Student: The target is a bacterial DUF5655 domain-containing protein: MNNPNVDEFLSSLKTFLKNYLTQYKIDFLIKTPKSLKANIHLNEKFFIAVRYNARNGRMDFSLIQDNKRIFGYDNLKEWHYHPYKNPSEHISCDKPSTDKILYEIKKVFEAAK

The starting design is an antibody Fv: VH: QVQLVQSGAEVKKPGSSVKVSCKASGGSFSGSEIHWVRQAPGQGLEWIGRIFPIFDNTNYNQKFKGRATITADKSTSTAYMELSSLRSEDTAVYYCARELLGGGRNSVYWGQGTLVTVSS VL: QIQLTQSPSSLSASVGDRVTITCSASSSVNFLYWYQQKPGKAPKAWIYYTSRLASGVPSRFSGSGSGTDYTLTISSLQPEDFATYYCQQDKDGLYTFGGGTKVEIK

How does it sit on the target?

Tutor: Its placement is too uncertain to describe. Every structure and outcome we discuss is computed, and none is measured. Residues are numbered sequentially along each chain, without an antibody scheme. Each mutant is compared with the parent, meaning the best design so far.

Student: What does heavy-chain Arg105Lys do?

Tutor: This arginine lies in CDR-H3, and its contacts are unknown. The mutant is predicted to bind more tightly and becomes the parent. Lysine keeps the positive charge but makes no lasting contact with the target, so contacts don't explain the gain.

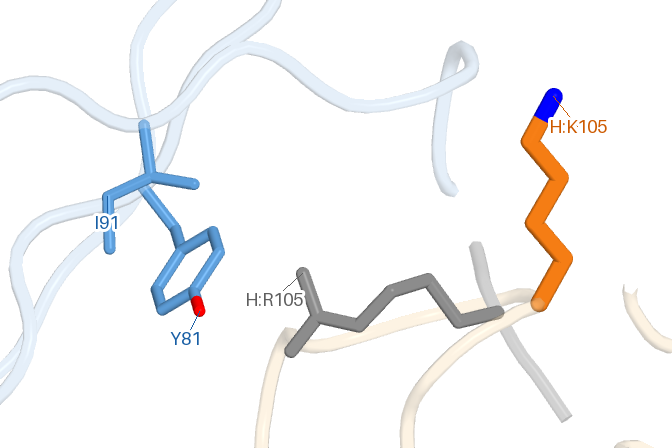
Heavy-chain Arg105Lys with target Tyr81 and Ile91, showing the old side chain in gray, the new in orange and target residues in blue. Here and below, any dashes link polar atoms that lie close in one sampled model; the discussion ignores those that don't recur across predictions.

Student: And heavy-chain Phe52Ile, in CDR-H2?

Tutor: The phenylalanine rests against target Tyr84 and Ala111. Computed binding drops sharply, and the Fv can no longer be placed reliably. Isoleucine is also hydrophobic, so the ring's reach and flat shape probably matter.

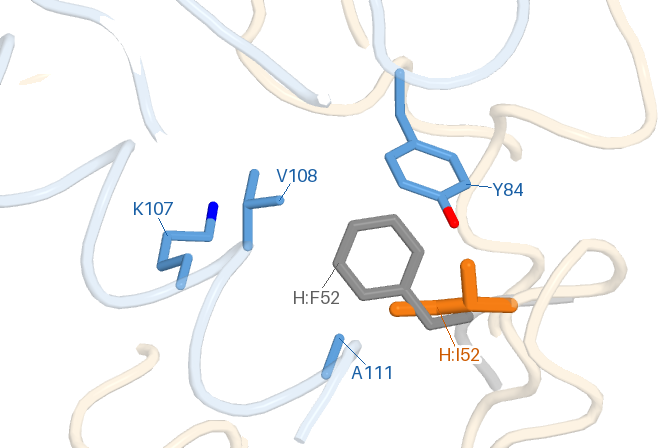
Heavy-chain Phe52Ile with target Tyr84, Val108 and Ala111.

Student: What about heavy-chain Leu101Glu?

Tutor: This CDR-H3 leucine lies against target Phe71 and Lys107. The modelled interface deteriorates badly, leaving no dependable pose. Glutamate could in principle pair with the lysine, but burying a charge beside the phenylalanine likely costs more.

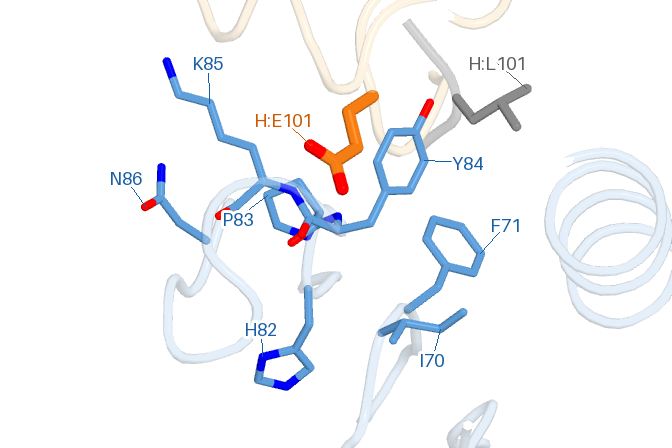
Heavy-chain Leu101Glu, overlaid on the parent's pose, with target Phe71 and Tyr84.

Student: How does light-chain Asn30Pro fare?

Tutor: The asparagine, in CDR-L1, touches target Tyr20 and Tyr103. Predicted binding is about the same, so the parent stays. Proline meets both tyrosines too, suggesting that either compact side chain can fill the space.

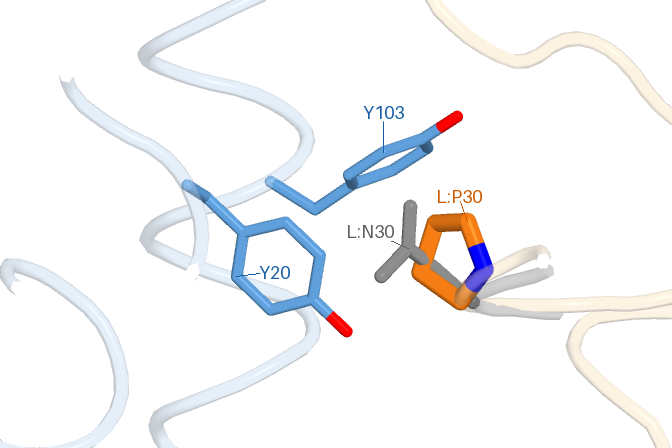
Light-chain Asn30Pro with target Tyr20 and Tyr103.

Student: What happens with light-chain Tyr49Lys?

Tutor: This CDR-L2 tyrosine sits against target Lys100 and Glu104 and hydrogen-bonds to the glutamate. The swap is predicted to weaken binding greatly, and the pose becomes uncertain. Losing the broad ring may be responsible, perhaps along with repulsion from target Lys100.

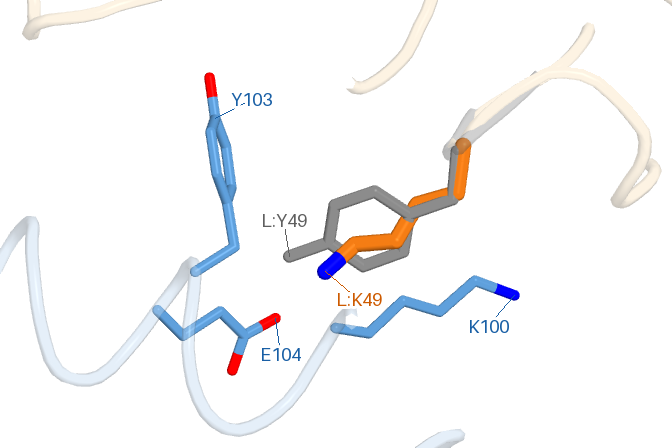
Light-chain Tyr49Lys, overlaid on the parent's pose, with target Lys100, Tyr103 and Glu104.

Student: And heavy-chain Gly103Phe, in CDR-H3?

Tutor: The glycine only grazes target Tyr81. Computed binding falls steeply, with no clear placement left. The loop may lack room for a ring, or need a backbone shape that glycine adopts most easily.

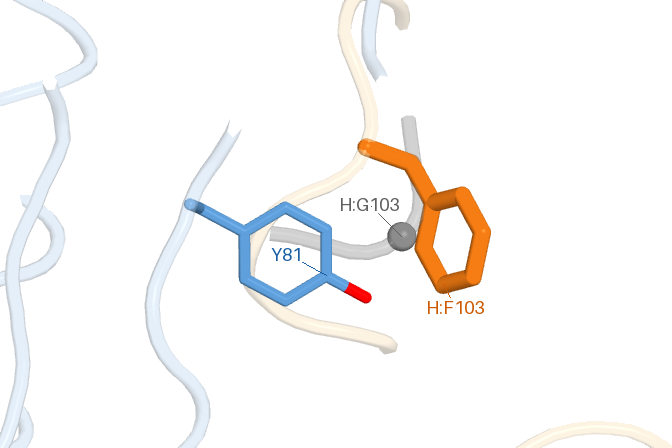
Heavy-chain Gly103Phe with target Tyr81.

Student: What does light-chain Arg52Ser do?

Tutor: This CDR-L2 arginine hydrogen-bonds to the backbone of target Lys95, but lies near the like charge of target Lys100. Computed binding is essentially unchanged, and the swap isn't kept. Serine makes no persistent contact, so losing the bond and relieving the repulsion may cancel out.

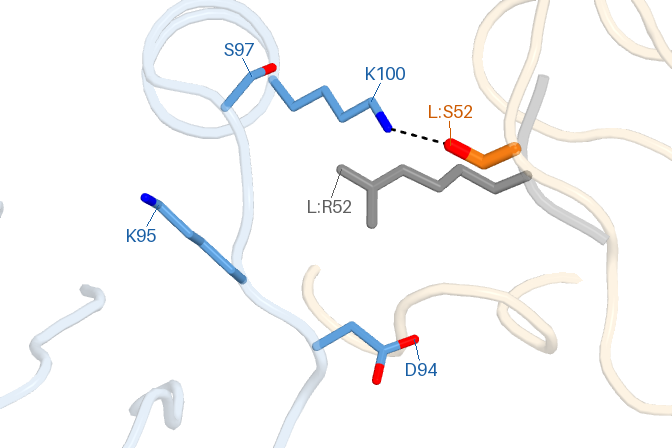
Light-chain Arg52Ser with target Lys95, Ser97 and Lys100.

Student: How about heavy-chain Asn57Gln?

Tutor: The asparagine, in CDR-H2, leans on target Ala111. The mutant is predicted to bind far more weakly and has no trustworthy pose. Glutamine keeps the amide and adds one methylene, which hints at a tight fit, though this contact hardly explains so large a loss.

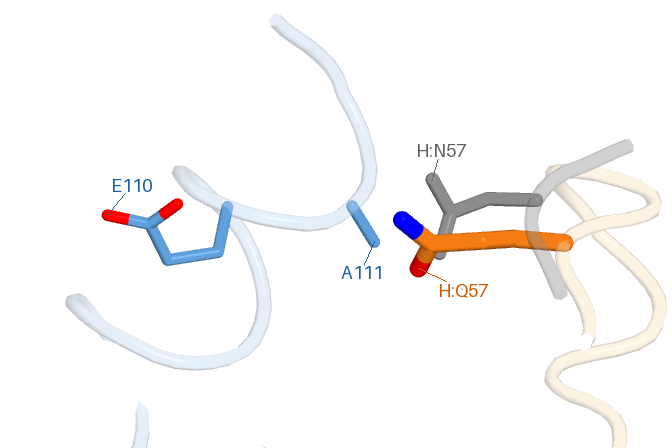
Heavy-chain Asn57Gln with target Glu110 and Ala111.

Student: And heavy-chain Asn106Tyr?

Tutor: This CDR-H3 asparagine has no stable contact with the target. The modelled interface improves, making this mutant the parent. The tyrosine only brushes target Lys100, but the backbone of heavy-chain Gly102 and Gly103 now hydrogen-bonds to that lysine, and the latter glycine also bonds to target Tyr73.

Some contacts go: heavy-chain Leu101 leaves target Lys107, light-chain Phe31 leaves target Asp99, and light-chain Tyr49 loses its bond to target Glu104. The benefit therefore seems indirect, through a resettled loop.

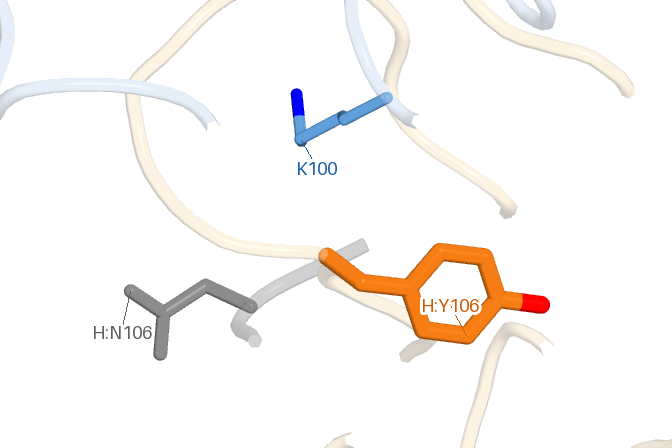
Heavy-chain Asn106Tyr with target Lys100, the earlier binder overlaid on the mutant's pose.

Student: What comes of light-chain Tyr49Arg?

Tutor: The tyrosine now lies against target Asp99, Lys100 and Tyr103. Computed binding goes down a long way. Arginine forms a salt bridge with target Asp99 and a hydrogen bond to target Ser97, but gives up the ring's other partners. Although some contacts appear elsewhere, heavy-chain Gly102 loses its bond to target Lys100, and light-chain Asn30 parts from target Tyr20. Taken with the lysine result, this suggests that a positive charge cannot replace the ring's packing.

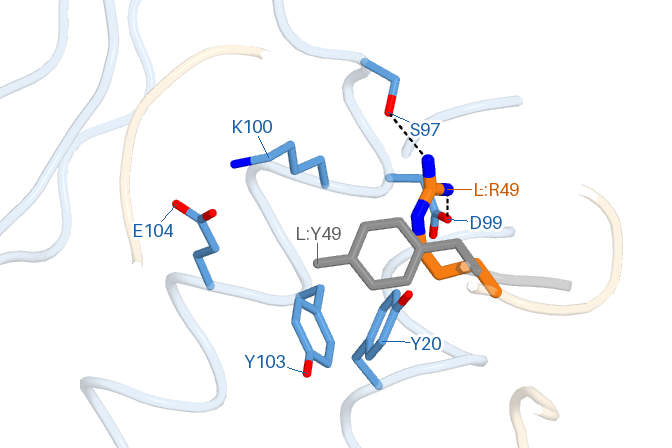
Light-chain Tyr49Arg with target Ser97, Asp99, Lys100 and Tyr103.

Student: What about heavy-chain Gly104Trp?

Tutor: This CDR-H3 glycine skims the target loop from Cys93 to Pro96, as well as target Lys100. The swap is predicted to weaken binding. Tryptophan settles against target Asp94 while, among other shifts, light-chain Asn30 loses hold of target Tyr103. The extra bulk may nudge the whole Fv aside.

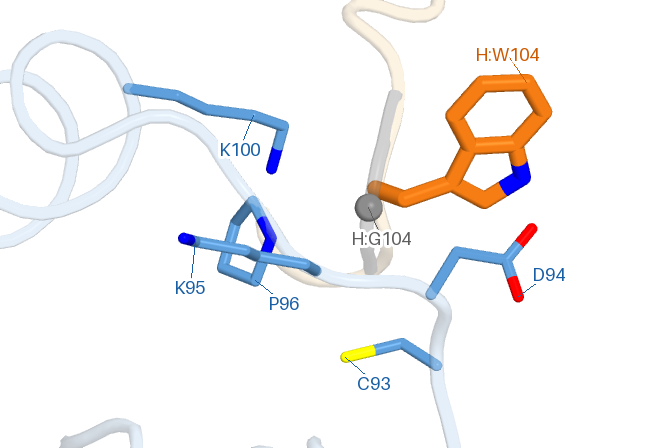
Heavy-chain Gly104Trp with target Cys93 to Pro96 and Lys100.

Student: And heavy-chain Phe55Met?

Tutor: This CDR-H2 ring covers target Tyr84, Val108, Ala111 and Ala112. The modelled interface deteriorates severely, and the placement becomes unreliable. Methionine is nonpolar but narrow and flexible, so it probably covers this hydrophobic patch less well.

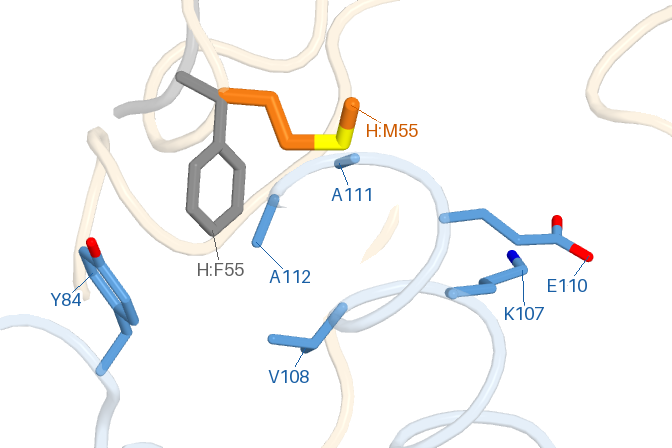
Heavy-chain Phe55Met, overlaid on the parent's pose, with target Tyr84, Val108, Ala111 and Ala112.

Student: How does light-chain Arg52Thr fare?

Tutor: In this parent, the arginine touches and hydrogen-bonds to target Ser97 and forms a salt bridge with target Asp99. The mutant is predicted to bind much more weakly. Threonine scarcely reaches target Lys100, and heavy-chain Gly102 and Gly103 lose their bonds to that lysine, despite some new contacts elsewhere. Serine was tolerated in a parent without this salt bridge, so the arginine's value probably depends on how the Fv sits, though the two replacements also differ in shape.

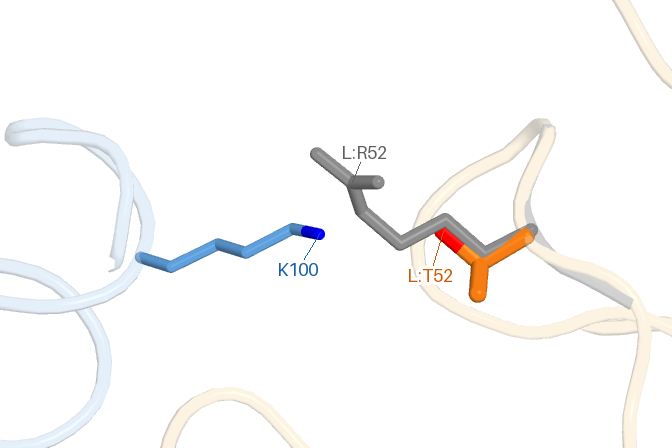
Light-chain Arg52Thr with target Lys100, the earlier binder overlaid on the mutant's pose.

Student: What does heavy-chain Glu99Ser do?

Tutor: This CDR-H3 glutamate forms a salt bridge with target Lys107. Computed binding goes down. Serine finds no regular partner, and the loop's backbone bonds to target Lys100 disappear as other contacts form with target Tyr73 and Tyr84. The charge pair likely helps position the loop.

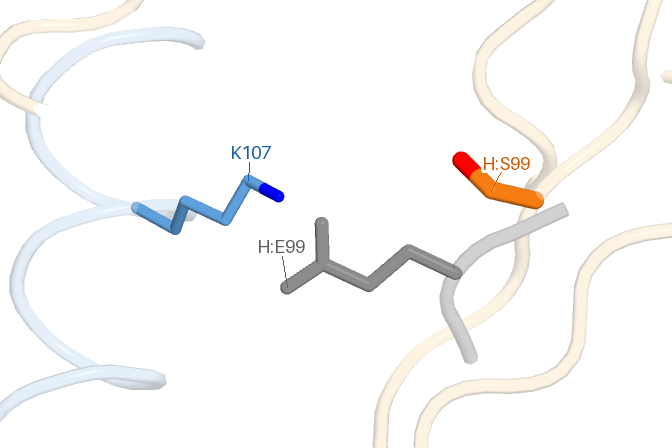
Heavy-chain Glu99Ser with target Lys107.

Student: And heavy-chain Gly31Phe?

Tutor: This CDR-H1 glycine makes no consistent contact with the target. The swap is predicted to strengthen binding and is carried forward. The new ring nestles against target Phe71, Tyr84 and Val108, probably burying hydrophobic surface that glycine could not reach.

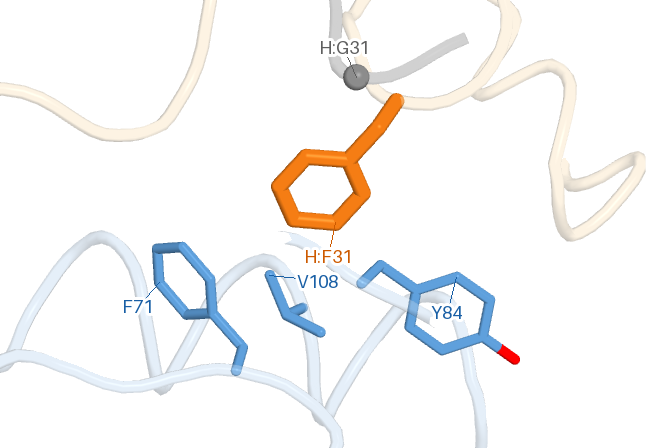
Heavy-chain Gly31Phe with target Phe71, Tyr84 and Val108.

Student: What about light-chain Phe31Glu?

Tutor: This CDR-L1 phenylalanine rests on target Tyr20 and Tyr103. Predicted binding is far weaker, with no convincing pose, so the parent stays. A carboxylate is costly to strip of water and is presumably a poor substitute for a ring against these tyrosines.

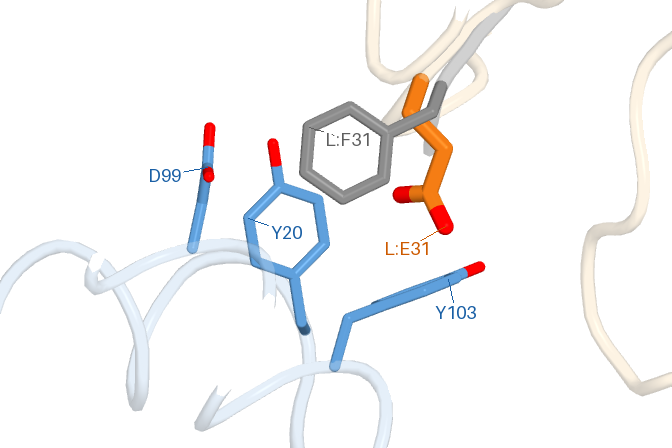
Light-chain Phe31Glu, overlaid on the parent's pose, with target Tyr20, Asp99 and Tyr103.

Student: Which design comes out best overall?

Tutor: The one carrying heavy-chain Gly31Phe/Arg105Lys/Asn106Tyr, with the light chain unchanged: VH: QVQLVQSGAEVKKPGSSVKVSCKASGGSFSFSEIHWVRQAPGQGLEWIGRIFPIFDNTNYNQKFKGRATITADKSTSTAYMELSSLRSEDTAVYYCARELLGGGKYSVYWGQGTLVTVSS VL: QIQLTQSPSSLSASVGDRVTITCSASSSVNFLYWYQQKPGKAPKAWIYYTSRLASGVPSRFSGSGSGTDYTLTISSLQPEDFATYYCQQDKDGLYTFGGGTKVEIK

It is predicted to bind far more tightly than the start, although confidence in its modelled interface is only moderate.

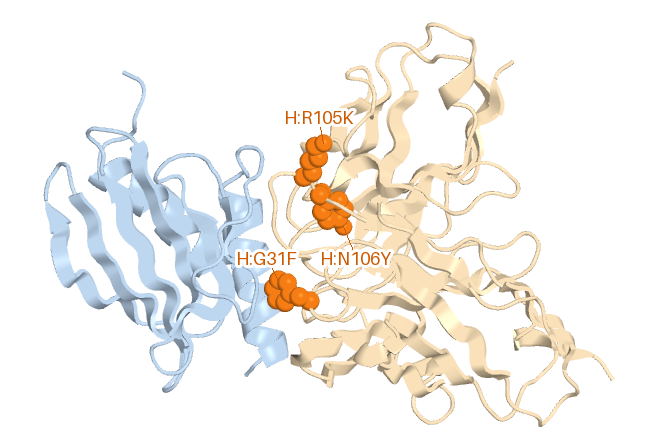
The final complex, with the target in pale blue, the binder in pale orange and the side chains of heavy-chain Gly31Phe/Arg105Lys/Asn106Tyr as orange spheres.

Student: So what does this target want from a binder?

Tutor: The predictions favor aromatic rings on two patches. Heavy-chain Phe31, Phe52 and Phe55 together cover the hydrophobic surface around target Phe71, Tyr84, Val108 and Ala111. Light-chain Phe31 and Tyr49 cover the region around target Tyr20, Lys100 and Tyr103.

They also favor matched charges beside those patches: heavy-chain Glu33 and Glu99 facing target Lys107, though no swap tests the former, and light-chain Arg52 facing target Asp99. In CDR-H3 they favor small residues at heavy-chain Gly103 and Gly104, where the loop runs close to the target and its backbone makes hydrogen bonds. Heavy-chain Lys105 and Tyr106 are preferred despite little direct contact.

The swaps to avoid, on these predictions, put charges in place of packing residues such as heavy-chain Leu101 or the light-chain rings, trade the CDR-H2 rings for nonaromatic side chains, lengthen heavy-chain Asn57, or crowd those glycine positions. Even a new salt bridge is not expected to help if it comes at the cost of a well-placed ring.